The target is a putative pterin-4-alpha-carbinolamine dehydratase from Alkaliphilus metalliredigens. The site spans several helices, nearby strands and the loops between them, and the binder is an antibody Fv with a heavy and a light chain.

Target sequence: MNNLAEKKCIPCSLGTPPLSSDEIKRYISQLHEEWKVINDHHLEREFKFKNFKEALSYTNVIGQLAEKEGHHPDMLLSWGKVKITLFTHKIDGLSESDFVFAAKVDKQQSE

Starting binder: VH: EVQLVESGGGLVQPGGSLKLSCAASGFTSNDYTVNWVRQAPGKGLEWVARIKSKSFLYDTYYADSVKDRFTISRDDSKNTAYLQMNNLKTEDTAVYYCARRDYSSPEYKDYWGQGTLVTVSS VL: QTVVTQEPSLTVSPGGTVTLTCGSSTGALKPYSSVNWVQQKPGQAPRGLIGSVHGRYSGTPARFSGSLLGGKAALTLSGVQPEDEAEYYCLLELLPGDVFGGGTKLTVL

Co-folded model of the target and the binder:
């Protein structure tokens, strides 16, 4: 978590394979327990808020992080809720950058 | 009925050891993190240690005050977590609770045991 | 080292309204901060009330609400009952583990 959140999100090269199940386990162990790995393909986590205004504000916080890192999650904004989905589209699967981004999200919660 | 039950507390001299147990019943899976939290007589709550589930490689974390003296572990076949306490000091005197927060449901839930008393004195 | 600060004690009349606060030494708390509230009645085990600033735990009475107030987490009790007399802890889920505040003793008179 601390070590992972301090890394840079690095773009994958063409032809880079997705992380293995064993690699995914080592990364997920470093994240907040609410992060879920779905079919070894993507990460997701849902954040709940009091109202739509707070959820929208958080969407912008994550959007700013995505622009800073050059790594962009899918975000589903609903009333009182933001669902973050992370995977690397170029490889149609998980890369280290997905876990680095999730760790940076975790770090923001702790600050 | 979902329950956490602590046991293994007692009176011990400084420098001694105890092993606490936290037996879980009524849960449908072992995919949860277990925390130990203590409360000295007349004092507030203090987090002690946690152990993550198998999905998170059973990673362990400790408060600085107990690091290198306490070891948290779990046995999923017995639905039980443990806190091995070595080189006990008088300031370790407290009621020890095990606790679990459930992050998996749409509702927030937590579960706490009743606590077990550890007294460290001459 | 993060310090979590709460009022040591507060008094409220039955039926009244009281707000407990929880501040972090590292800065203002945000709606996405990992703030939880725990109740402990005399002689009893602790019980979670609120998670993630405002998320009511299963079984938490509706008179309890969580919010942010001036960069602090706040627990508001509206229509306080005698059985709400308890010690209330806030905690931050931090690395390597949780940091509890000192607790607020709520007296209902």
């Amino acid at each position: 978590m601390n070590n992972l959140a301090e890394k840079k999100c690095i773009p994958c090269s063409l032809g880079t394979p997705p992380l293995s199940s064993d690699e995914i386990k080592r990364y997920i162990s470093q994240l907040h327990e609410e992060w879920k790995v779905i079919n070894d393909h993507h990460l997701e986590r849902e954040f709940k808020f009091k109202n739509f205004k707070e959820a929208l504000s958080y969407t912008n916080v994550i959007g700013q992080l995505a622009e800073k890192e050059g790594h962009h999650p899918d975000m589903l904004l609903s009333w009182g809720k933001v669902k973050i989905t992370l995977f690397t589209h170029k490889i149609d699967g998980l890369s280290e950058s997905d876990f680095v981004f999730a760790a940076k999200v975790d770090k923001q919660q702790s600050e | 009925e979902v329950q956490l039950v602590e046991s293994g507390g007692g009176l011990v001299q400084p420098g001694g050891s105890l092993k606490l147990s936290c037996a879980a019943s009524g849960f449908t899976s072992n995919d949860y993190t277990v925390n130990w939290v203590r409360q000295a007589p007349g004092k507030g709550l203090e987090w002690v240690a946690r152990i993550k589930s198998k999905s998170f490689l059973y990673d362990t974390y400790y408060a600085d005050s107990v690091k290198d003296r306490f070891t948290i572990s779990r046995d999923d076949s017995k639905n039980t977590a443990y806190l091995q306490m070595n080189n006990l000091k008088t300031e370790d005197t407290a009621v020890y609770y095990c606790a679990r927060r459930d992050y998996s449901s749409p509702e927030y839930k937590d579960y706490w045991g009743q606590g077990t008393l550890v007294t460290v004195s001459s | 080292q993060t310090v979590v600060t709460q009022e040591p004690s507060l008094t409220v009349s039955p039926g009244g309204t009281v707000t407990l606060t929880c501040g972090s030494s590292t800065g203002a708390l945000k709606p996405y901060s990992s703030v939880n509230w725990v109740q402990q009645k005399p002689g009893q085990a602790p019980r979670g009330l609120i998670g993630s600033v405002h998320g009511r735990y299963s079984g938490t009475p509706a008179r309890f609400s969580g919010s942010l107030l001036g960069g602090k987490a706040a627990l508001t009790l509206s229509g306080v009952q005698p059985e709400d007399e308890a010690e209330y802890y806030c905690l931050l889920e931090l690395l390597p583990g949780d940091v509890f505040g000192g607790g607020t003793k709520l007296t209902v008179l």

Numbering runs sequentially along each chain and follows no antibody scheme. Binder residues are marked heavy or light, and all others belong to the target. Every structure, and every verdict on whether binding improves, weakens or holds, is computed rather than measured.

At the start, the heavy chain covers the target from Lys25 to Glu34, with heavy Thr33, Lys52, Phe56 and Tyr103 gathered around the target's Glu33. The light chain meets a patch formed by Phe49, Tyr58 and Val61, along with the target's C-terminal end near Gln109. This design is the first running best, and each variant is built from, and compared with, the running best of the moment.

The first variant changes heavy tyrosine 108 to lysine, light proline 31 to lysine, light serine 33 to tyrosine and light histidine 54 to valine. The original tyrosine and serine only graze the target, while the proline lies against Phe49 and Glu54, and the histidine rests on Phe49 and Lys50 and hydrogen-bonds to the Lys48 backbone. The set is predicted to be severely damaging. No reliable binding pose emerges, perhaps because two neighbours of Phe49 are disturbed at once.

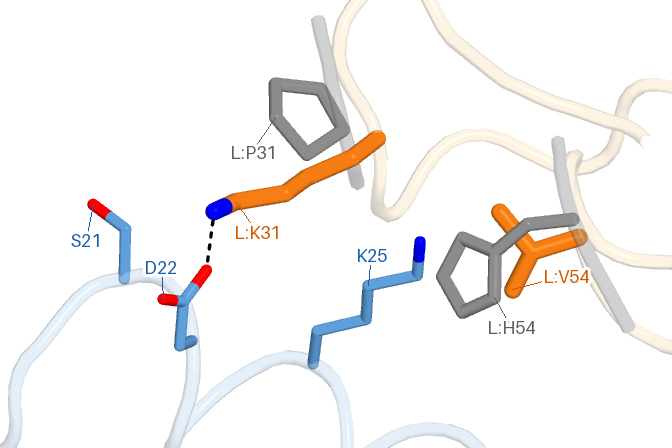
Light proline 31 to lysine and light histidine 54 to valine near target Ser21, Asp22 and Lys25, with the old binder overlaid on the new pose, old side chains gray, new ones orange and target residues blue. The close-ups each come from a single predicted structure, whose polar contacts are dashed; a bond that most other predictions lack is treated as absent in the text.

Next come heavy phenylalanine 56 to histidine, heavy serine 104 to tryptophan and light leucine 95 to aspartate. The phenylalanine sits against Ile28, Ser29 and Glu33, while the serine brushes Lys36 and the leucine Asn2. This combination is predicted to be damaging. All three new residues make contacts, including a histidine hydrogen bond to the Ile28 backbone, but heavy Lys52 leaves Glu33 and heavy Pro106 loses its backbone bond to Lys48. Those losses may outweigh the gains.

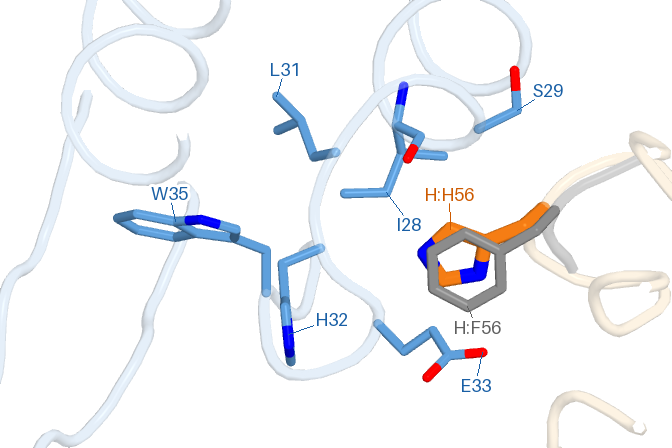
Heavy phenylalanine 56 to histidine, beside target Ile28, Ser29 and Glu33.

Another variant takes heavy threonine 33 to serine, heavy phenylalanine 56 to tyrosine, light serine 34 to glutamine and light glutamate 93 to arginine. Besides the ring on Ile28, this involves hydrogen bonds from the threonine to Glu33, the serine to Gln109 and the glutamate to His32. Severe damage is predicted, and the complex cannot be modelled with confidence. Altering several polar partners together, one by charge reversal, is a plausible cause.

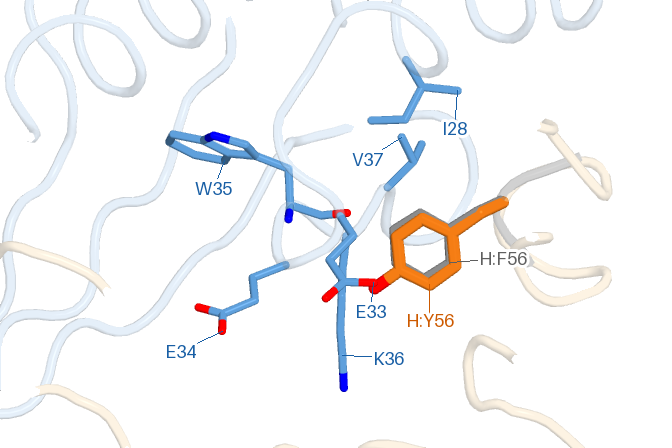
Heavy phenylalanine 56 to tyrosine near target Ile28, Glu33 and Trp35, with the old binder overlaid on the new pose.

Light serine 34 to lysine is then tried alone, replacing the hydroxyl that bonds to Gln109. It is predicted to be advantageous and joins the running best. The lysine forms a salt bridge with Glu34 and lies along Gln109, which light Tyr32 now also presses against. A long, positive side chain can reach a carboxylate that serine cannot, and this probably outweighs repulsion from nearby Arg45.

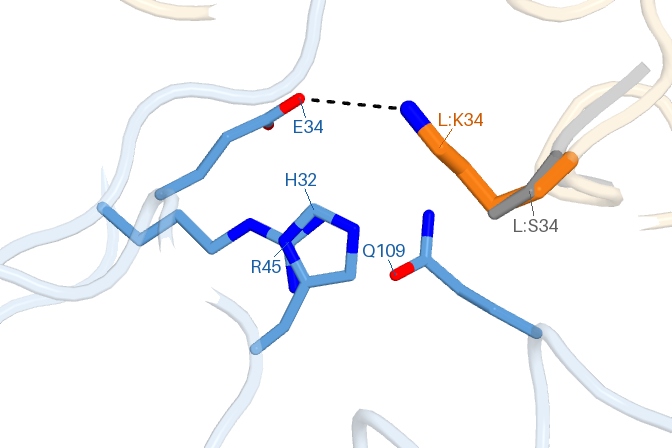
Light serine 34 to lysine, among target His32, Glu34, Arg45 and Gln109.

Light leucine 95 to proline alters a residue that now just skims Ser110. The replacement is predicted to be damaging. The proline touches Met1 and heavy Arg50 gains a salt bridge to Glu33, so the contacts do not explain the decline.

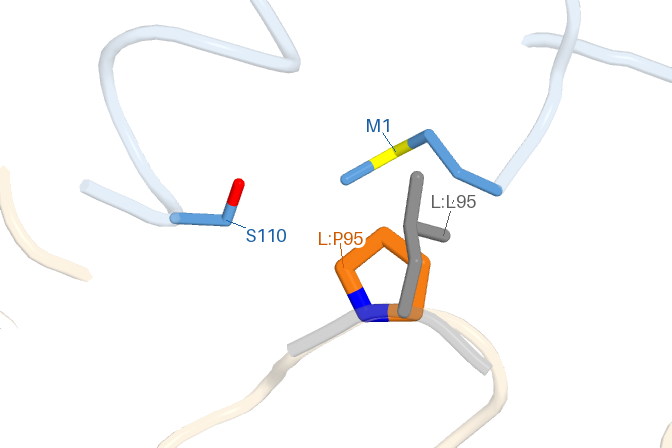
Light leucine 95 to proline, with target Met1 and Ser110.

Light tyrosine 32 to leucine exchanges a residue that contacts Phe49, Tyr58, Val61, Gln108 and Gln109, and whose backbone bonds to Gln109. The prediction is strongly damaging, with no dependable pose. Leucine is hydrophobic too, but it is shorter and lacks the flat ring and hydroxyl, so it probably cannot span this partly aromatic patch.

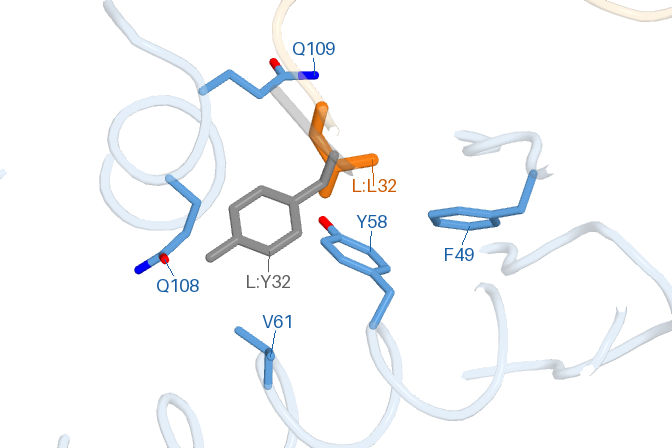
Light tyrosine 32 to leucine, with target Phe49, Tyr58, Val61 and Gln109.

The following variant combines heavy phenylalanine 56 to tyrosine, light serine 33 to histidine and light leucine 95 to proline. The phenylalanine lies on Ile28, Ser29 and Glu33, and the other two graze the target's C-terminal end. The trio is predicted to be tolerated, leaving the running best unchanged. The tyrosine bonds to the backbone of Glu33 and Trp35, the histidine to that of Gln108 and Gln109, and heavy Arg50 and Lys52 form salt bridges with the target's Glu33. Packing lost by light Tyr32 and light Leu94 may cancel these gains.

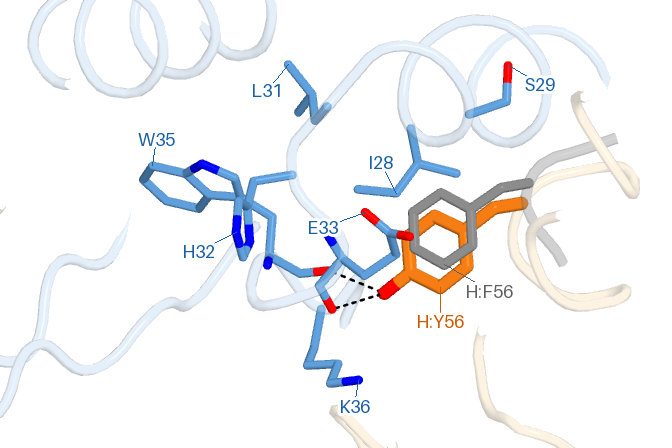
Heavy phenylalanine 56 to tyrosine, with target Ile28, Glu33, Trp35 and Lys36.

Heavy phenylalanine 56 to tyrosine is next joined by light lysine 34 to glutamine and light histidine 54 to phenylalanine. The lysine holds the salt bridge to Glu34, and the histidine bonds to the Lys48 backbone. Together the replacements are predicted to be highly damaging, and no trustworthy pose results. Glutamine has no charge and the phenylalanine ring has no polar group, so both interactions are presumably forfeited.

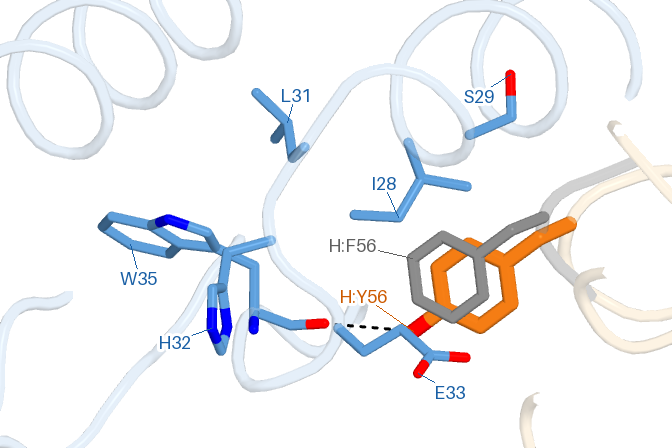
Heavy phenylalanine 56 to tyrosine, near target Ile28, Ser29 and Glu33.

A further set comprises heavy phenylalanine 56 to tyrosine, light leucine 95 to proline and light glycine 97 to serine. The phenylalanine rests on Ile28 and its neighbours, the leucine skims Ser110, and the glycine has no steady contact. This variant is predicted to be severely damaging. Its pose is too uncertain to supply a reason, though adding a proline and removing a glycine so close together could distort the third light-chain binding loop.

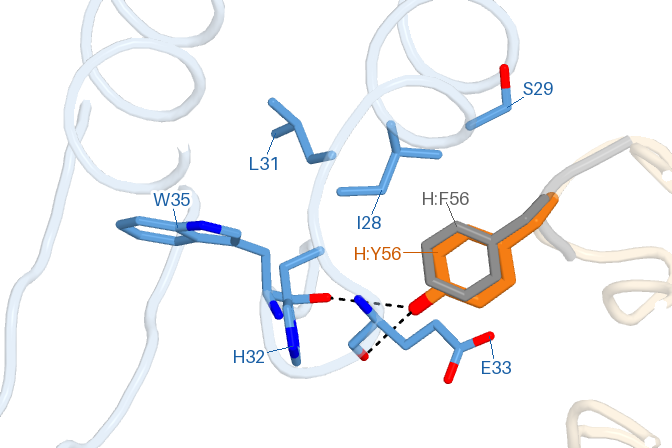
Heavy phenylalanine 56 to tyrosine, alongside target Ile28, His32 and Trp35.

Then come heavy phenylalanine 56 to tyrosine, light lysine 34 to leucine and light histidine 54 to phenylalanine, at positions facing Ile28, Glu34 and Phe49 respectively. The predicted effect is damaging. The leucine contacts His32 and Gln109 but cannot form the salt bridge, and the new phenylalanine keeps only Lys50. Heavy Lys52 and heavy Leu57 also shed contacts, so the cost is probably spread across both chains.

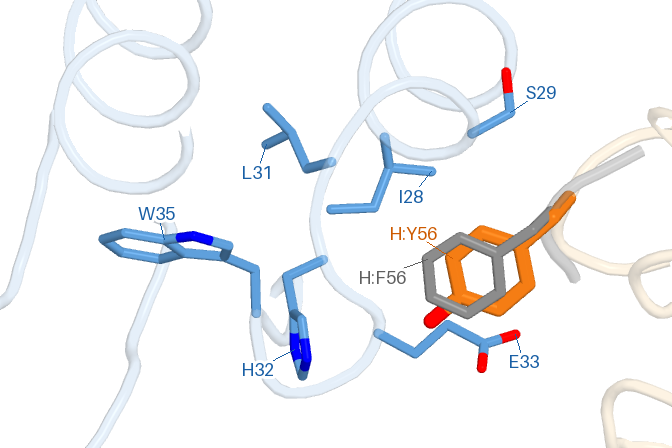
Heavy phenylalanine 56 to tyrosine, with target Ser29, Leu31 and Glu33.

On its own, heavy phenylalanine 56 to tyrosine adds just a hydroxyl to the ring lying on Ile28, Ser29 and Glu33. It is predicted to be damaging. The ring keeps its packing and gains bonds to the Glu33 and Trp35 backbone, while light Tyr32 loses its packing against Gln109. The contacts give no clear explanation, but they show that extra hydrogen bonds need not improve a design.

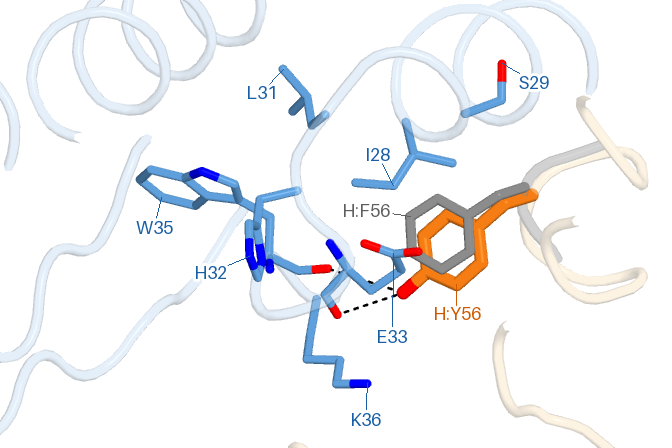
Heavy phenylalanine 56 to tyrosine, beside target Glu33, Trp35 and Lys36.

The next variant makes four replacements: heavy phenylalanine 56 to tyrosine, light serine 33 to histidine, light glycine 55 to glutamate and light leucine 95 to proline. Only the phenylalanine is well seated beforehand, since the serine and leucine graze the C-terminal end and the glycine has no steady partner. The set is predicted to be advantageous, and all four are carried forward.

The tyrosine now bonds to Lys36 as well as the Glu33 and Trp35 backbone, and the histidine bonds to the backbone of Gln108 and Glu111. Heavy Arg50 pairs with Glu33, although light Tyr32 loses some packing. Only light Glu55 separates this variant from the tolerated trio, so it tips the balance in this setting. It scarcely reaches Lys48, which suggests an indirect effect, perhaps a steadier loop once the glycine is gone.

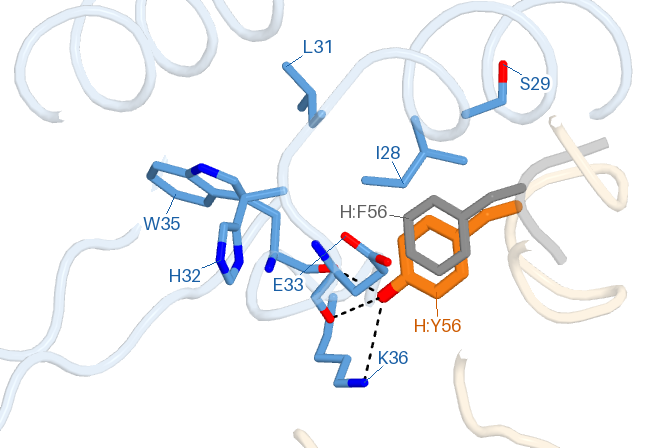
Heavy phenylalanine 56 to tyrosine, among target Ile28, Ser29, Glu33, Trp35 and Lys36.

From this running best, a variant changes heavy lysine 52 to threonine, heavy tyrosine 56 to valine, heavy tyrosine 103 to lysine and light histidine 54 to leucine. All three heavy residues touch Glu33, the lysine also bonds to the Ser29 and Leu31 backbone, and the histidine engages Phe49 and Lys50. The outcome is predicted to be very damaging, without a credible pose. Removing three rings and a long hydrogen-bond donor probably strips away too much of the interface.

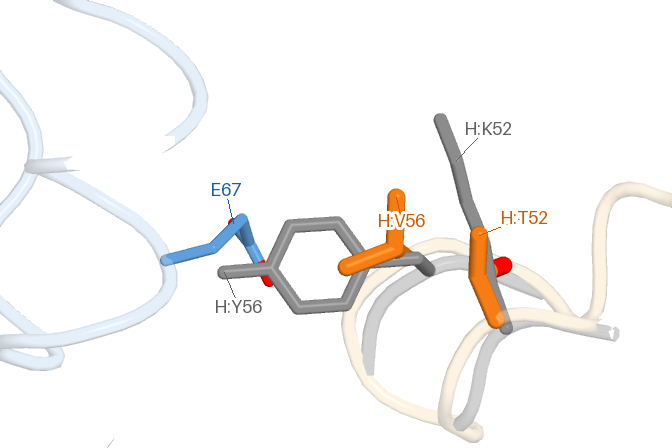
Heavy tyrosine 56 to valine and heavy lysine 52 to threonine, with target Glu67 and the old binder overlaid on the new pose.

Heavy threonine 33 to serine is tried with light histidine 33 to asparagine, light histidine 54 to phenylalanine and light glutamate 93 to alanine. In that order, the old residues hydrogen-bond to Glu33, the C-terminal backbone, the Phe49 and Lys50 backbone, and His32. These replacements are predicted to be severely damaging. The binder cannot be placed reliably, and while lost polar contacts are a likely cause, no single replacement can be blamed.

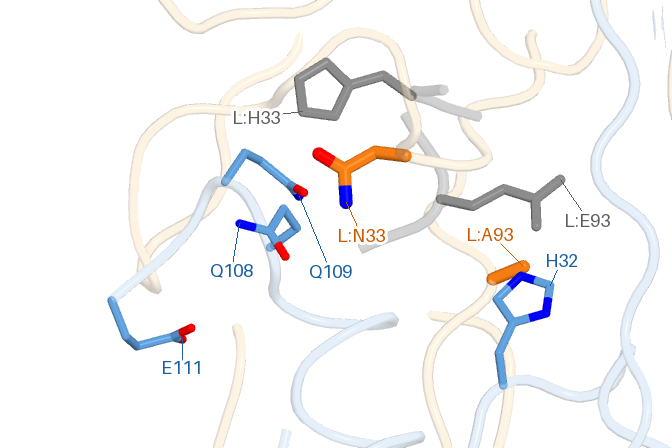
Light histidine 33 to asparagine and light glutamate 93 to alanine, with target His32, Gln108, Gln109 and Glu111.

Heavy lysine 54 to glutamate, light tyrosine 57 to leucine and light proline 96 to lysine all alter residues with no steady target contact. The combination is predicted to be advantageous and becomes the running best. The glutamate just brushes Lys25, the other two still have no steady partner, and heavy Arg50 loses its salt bridge to Glu33. A better charge match near Lys25 might help, but the contacts do not account for the gain.

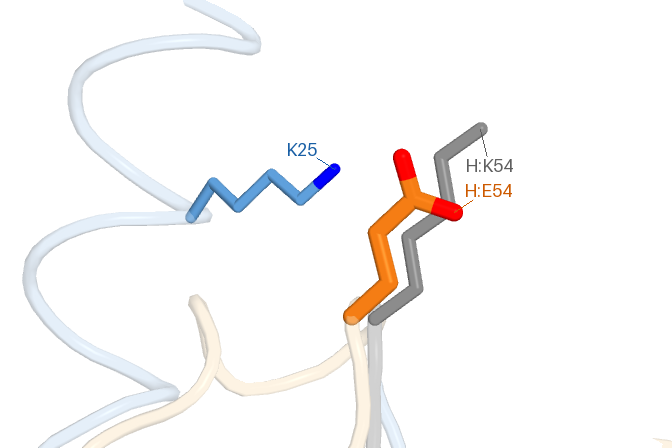
Heavy lysine 54 to glutamate, with target Lys25.

Another variant brings together heavy lysine 52 to histidine, heavy tyrosine 56 to threonine and light glutamate 93 to glutamine. All three old residues hydrogen-bond to the stretch from Ser29 to Lys36, and the tyrosine also covers Ile28. A strongly damaging effect is predicted, and no convincing pose is found. The shorter heavy-chain side chains may fall short of the target's loop just as His32 loses its charged partner.

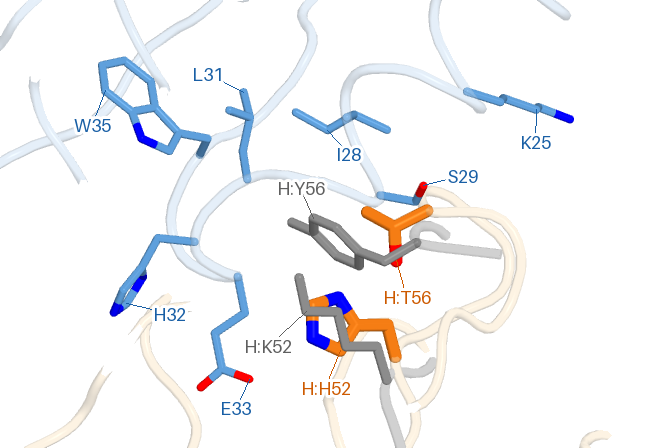
Heavy tyrosine 56 to threonine and heavy lysine 52 to histidine, near target Ile28, Ser29, Leu31 and Glu33.

Light glutamate 55 to tryptophan replaces a residue that by now rests against Lys48. It is predicted to be tolerated and is not carried forward. The tryptophan only grazes Lys48, while heavy Asp31 and heavy Arg50 gain salt bridges to Lys36 and Glu33, and light His54 bonds to the Lys50 backbone. A negative charge therefore seems dispensable at this position.

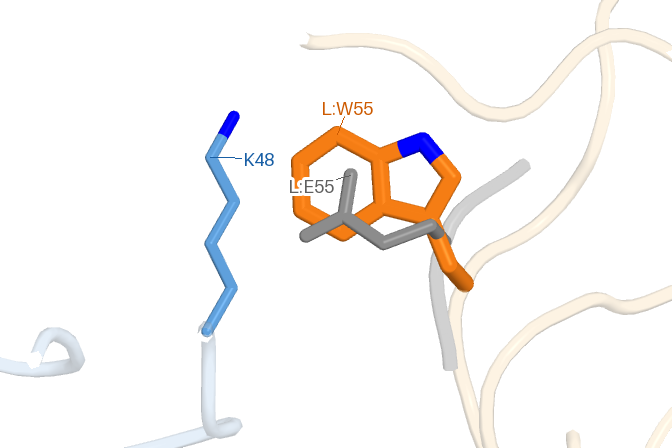
Light glutamate 55 to tryptophan, with target Lys48.

Light histidine 54 to phenylalanine is now tested alone, where the histidine lies against Lys48, Phe49 and Lys50. The replacement is predicted to be severely damaging. Phenylalanine touches the same residues, and shifts elsewhere, such as light Lys34 losing its packing on Gln109, hardly explain so large an effect. The smaller, polar histidine may better suit this stretch of backbone, to which it hydrogen-bonds in several other models.

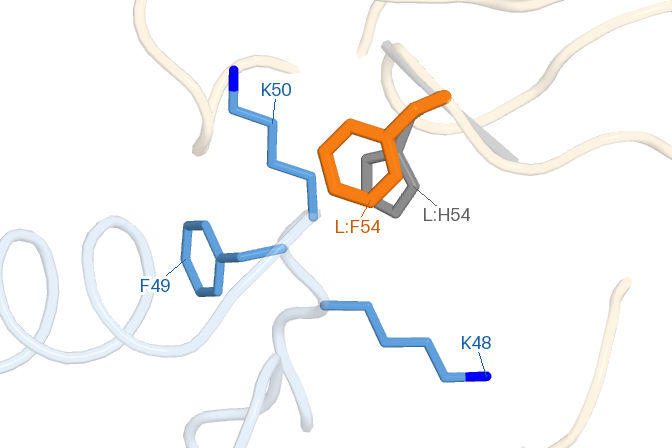
Light histidine 54 to phenylalanine, against target Lys48, Phe49 and Lys50.

A different combination takes heavy tyrosine 56 to histidine, heavy tyrosine 108 to aspartate, light histidine 33 to serine and light proline 95 to leucine. Beforehand, heavy Tyr56 bonds to Glu33, Trp35 and Lys36, heavy Tyr108 to Glu34, and light His33 to the C-terminal backbone, while the proline makes only glancing contacts. The variant is predicted to be damaging. Those bonds disappear, as does the one from heavy Thr33 to Glu33, and the aspartate puts a negative charge beside Glu34. New contacts, including the leucine's with Asp106 and Lys107, apparently fail to compensate.

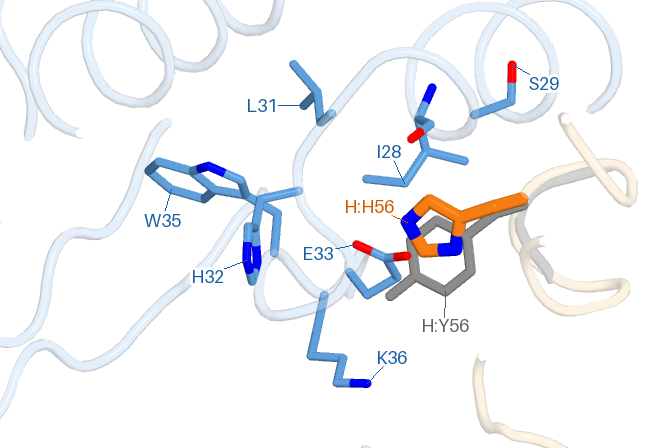
Heavy tyrosine 56 to histidine, with target Ile28, Glu33, Trp35 and Lys36.

The best design overall carries heavy Glu54 and Tyr56 together with light His33, Lys34, Glu55, Leu57, Pro95 and Lys96. It is predicted to bind far better than the starting design, and its interface is modelled with confidence.

Final binder: VH: EVQLVESGGGLVQPGGSLKLSCAASGFTSNDYTVNWVRQAPGKGLEWVARIKSESYLYDTYYADSVKDRFTISRDDSKNTAYLQMNNLKTEDTAVYYCARRDYSSPEYKDYWGQGTLVTVSS VL: QTVVTQEPSLTVSPGGTVTLTCGSSTGALKPYHKVNWVQQKPGQAPRGLIGSVHERLSGTPARFSGSLLGGKAALTLSGVQPEDEAEYYCLLELPKGDVFGGGTKLTVL

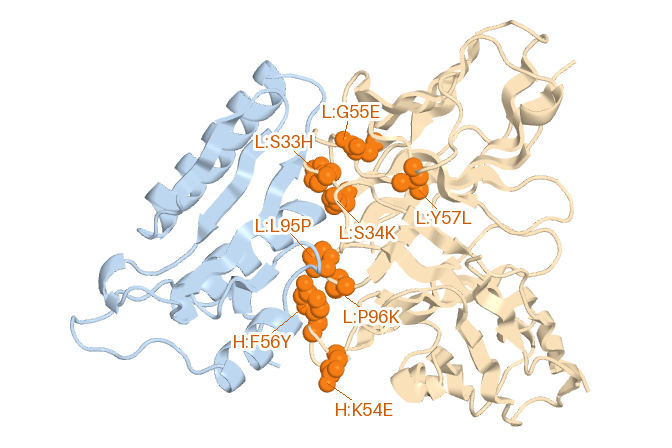
The whole final complex, with the target pale blue, the binder pale orange and side chains that differ from the start as orange spheres.

The predictions favor a binder that holds both the target's loop around Glu33 and its patch around Phe49. The clearest evidence, from single replacements, lies in the light chain: tyrosine at 32 to cover Phe49, Tyr58 and Val61, lysine at 34 to reach Glu34, and histidine at 54 against Lys48 to Lys50. Light position 55 does better with glutamate than glycine in the setting tested, and accepts tryptophan about equally well.

Around the target's loop, the favored design keeps aromatic rings at heavy 56, 103 and 108, with hydrogen bonds from heavy Thr33, heavy Lys52 and light Glu93, while light His33 engages the C-terminal backbone. Most of these were changed only in groups, so their individual importance is less certain. Heavy Tyr56 and light Pro95 belong to a favored combination, yet each is predicted to be damaging when introduced alone.

The predictions argue against leucine at light 32, phenylalanine at light 54 and removing several partners of the Glu33 loop at once. More tentatively, they also disfavor placing an acidic side chain next to the target's Glu34.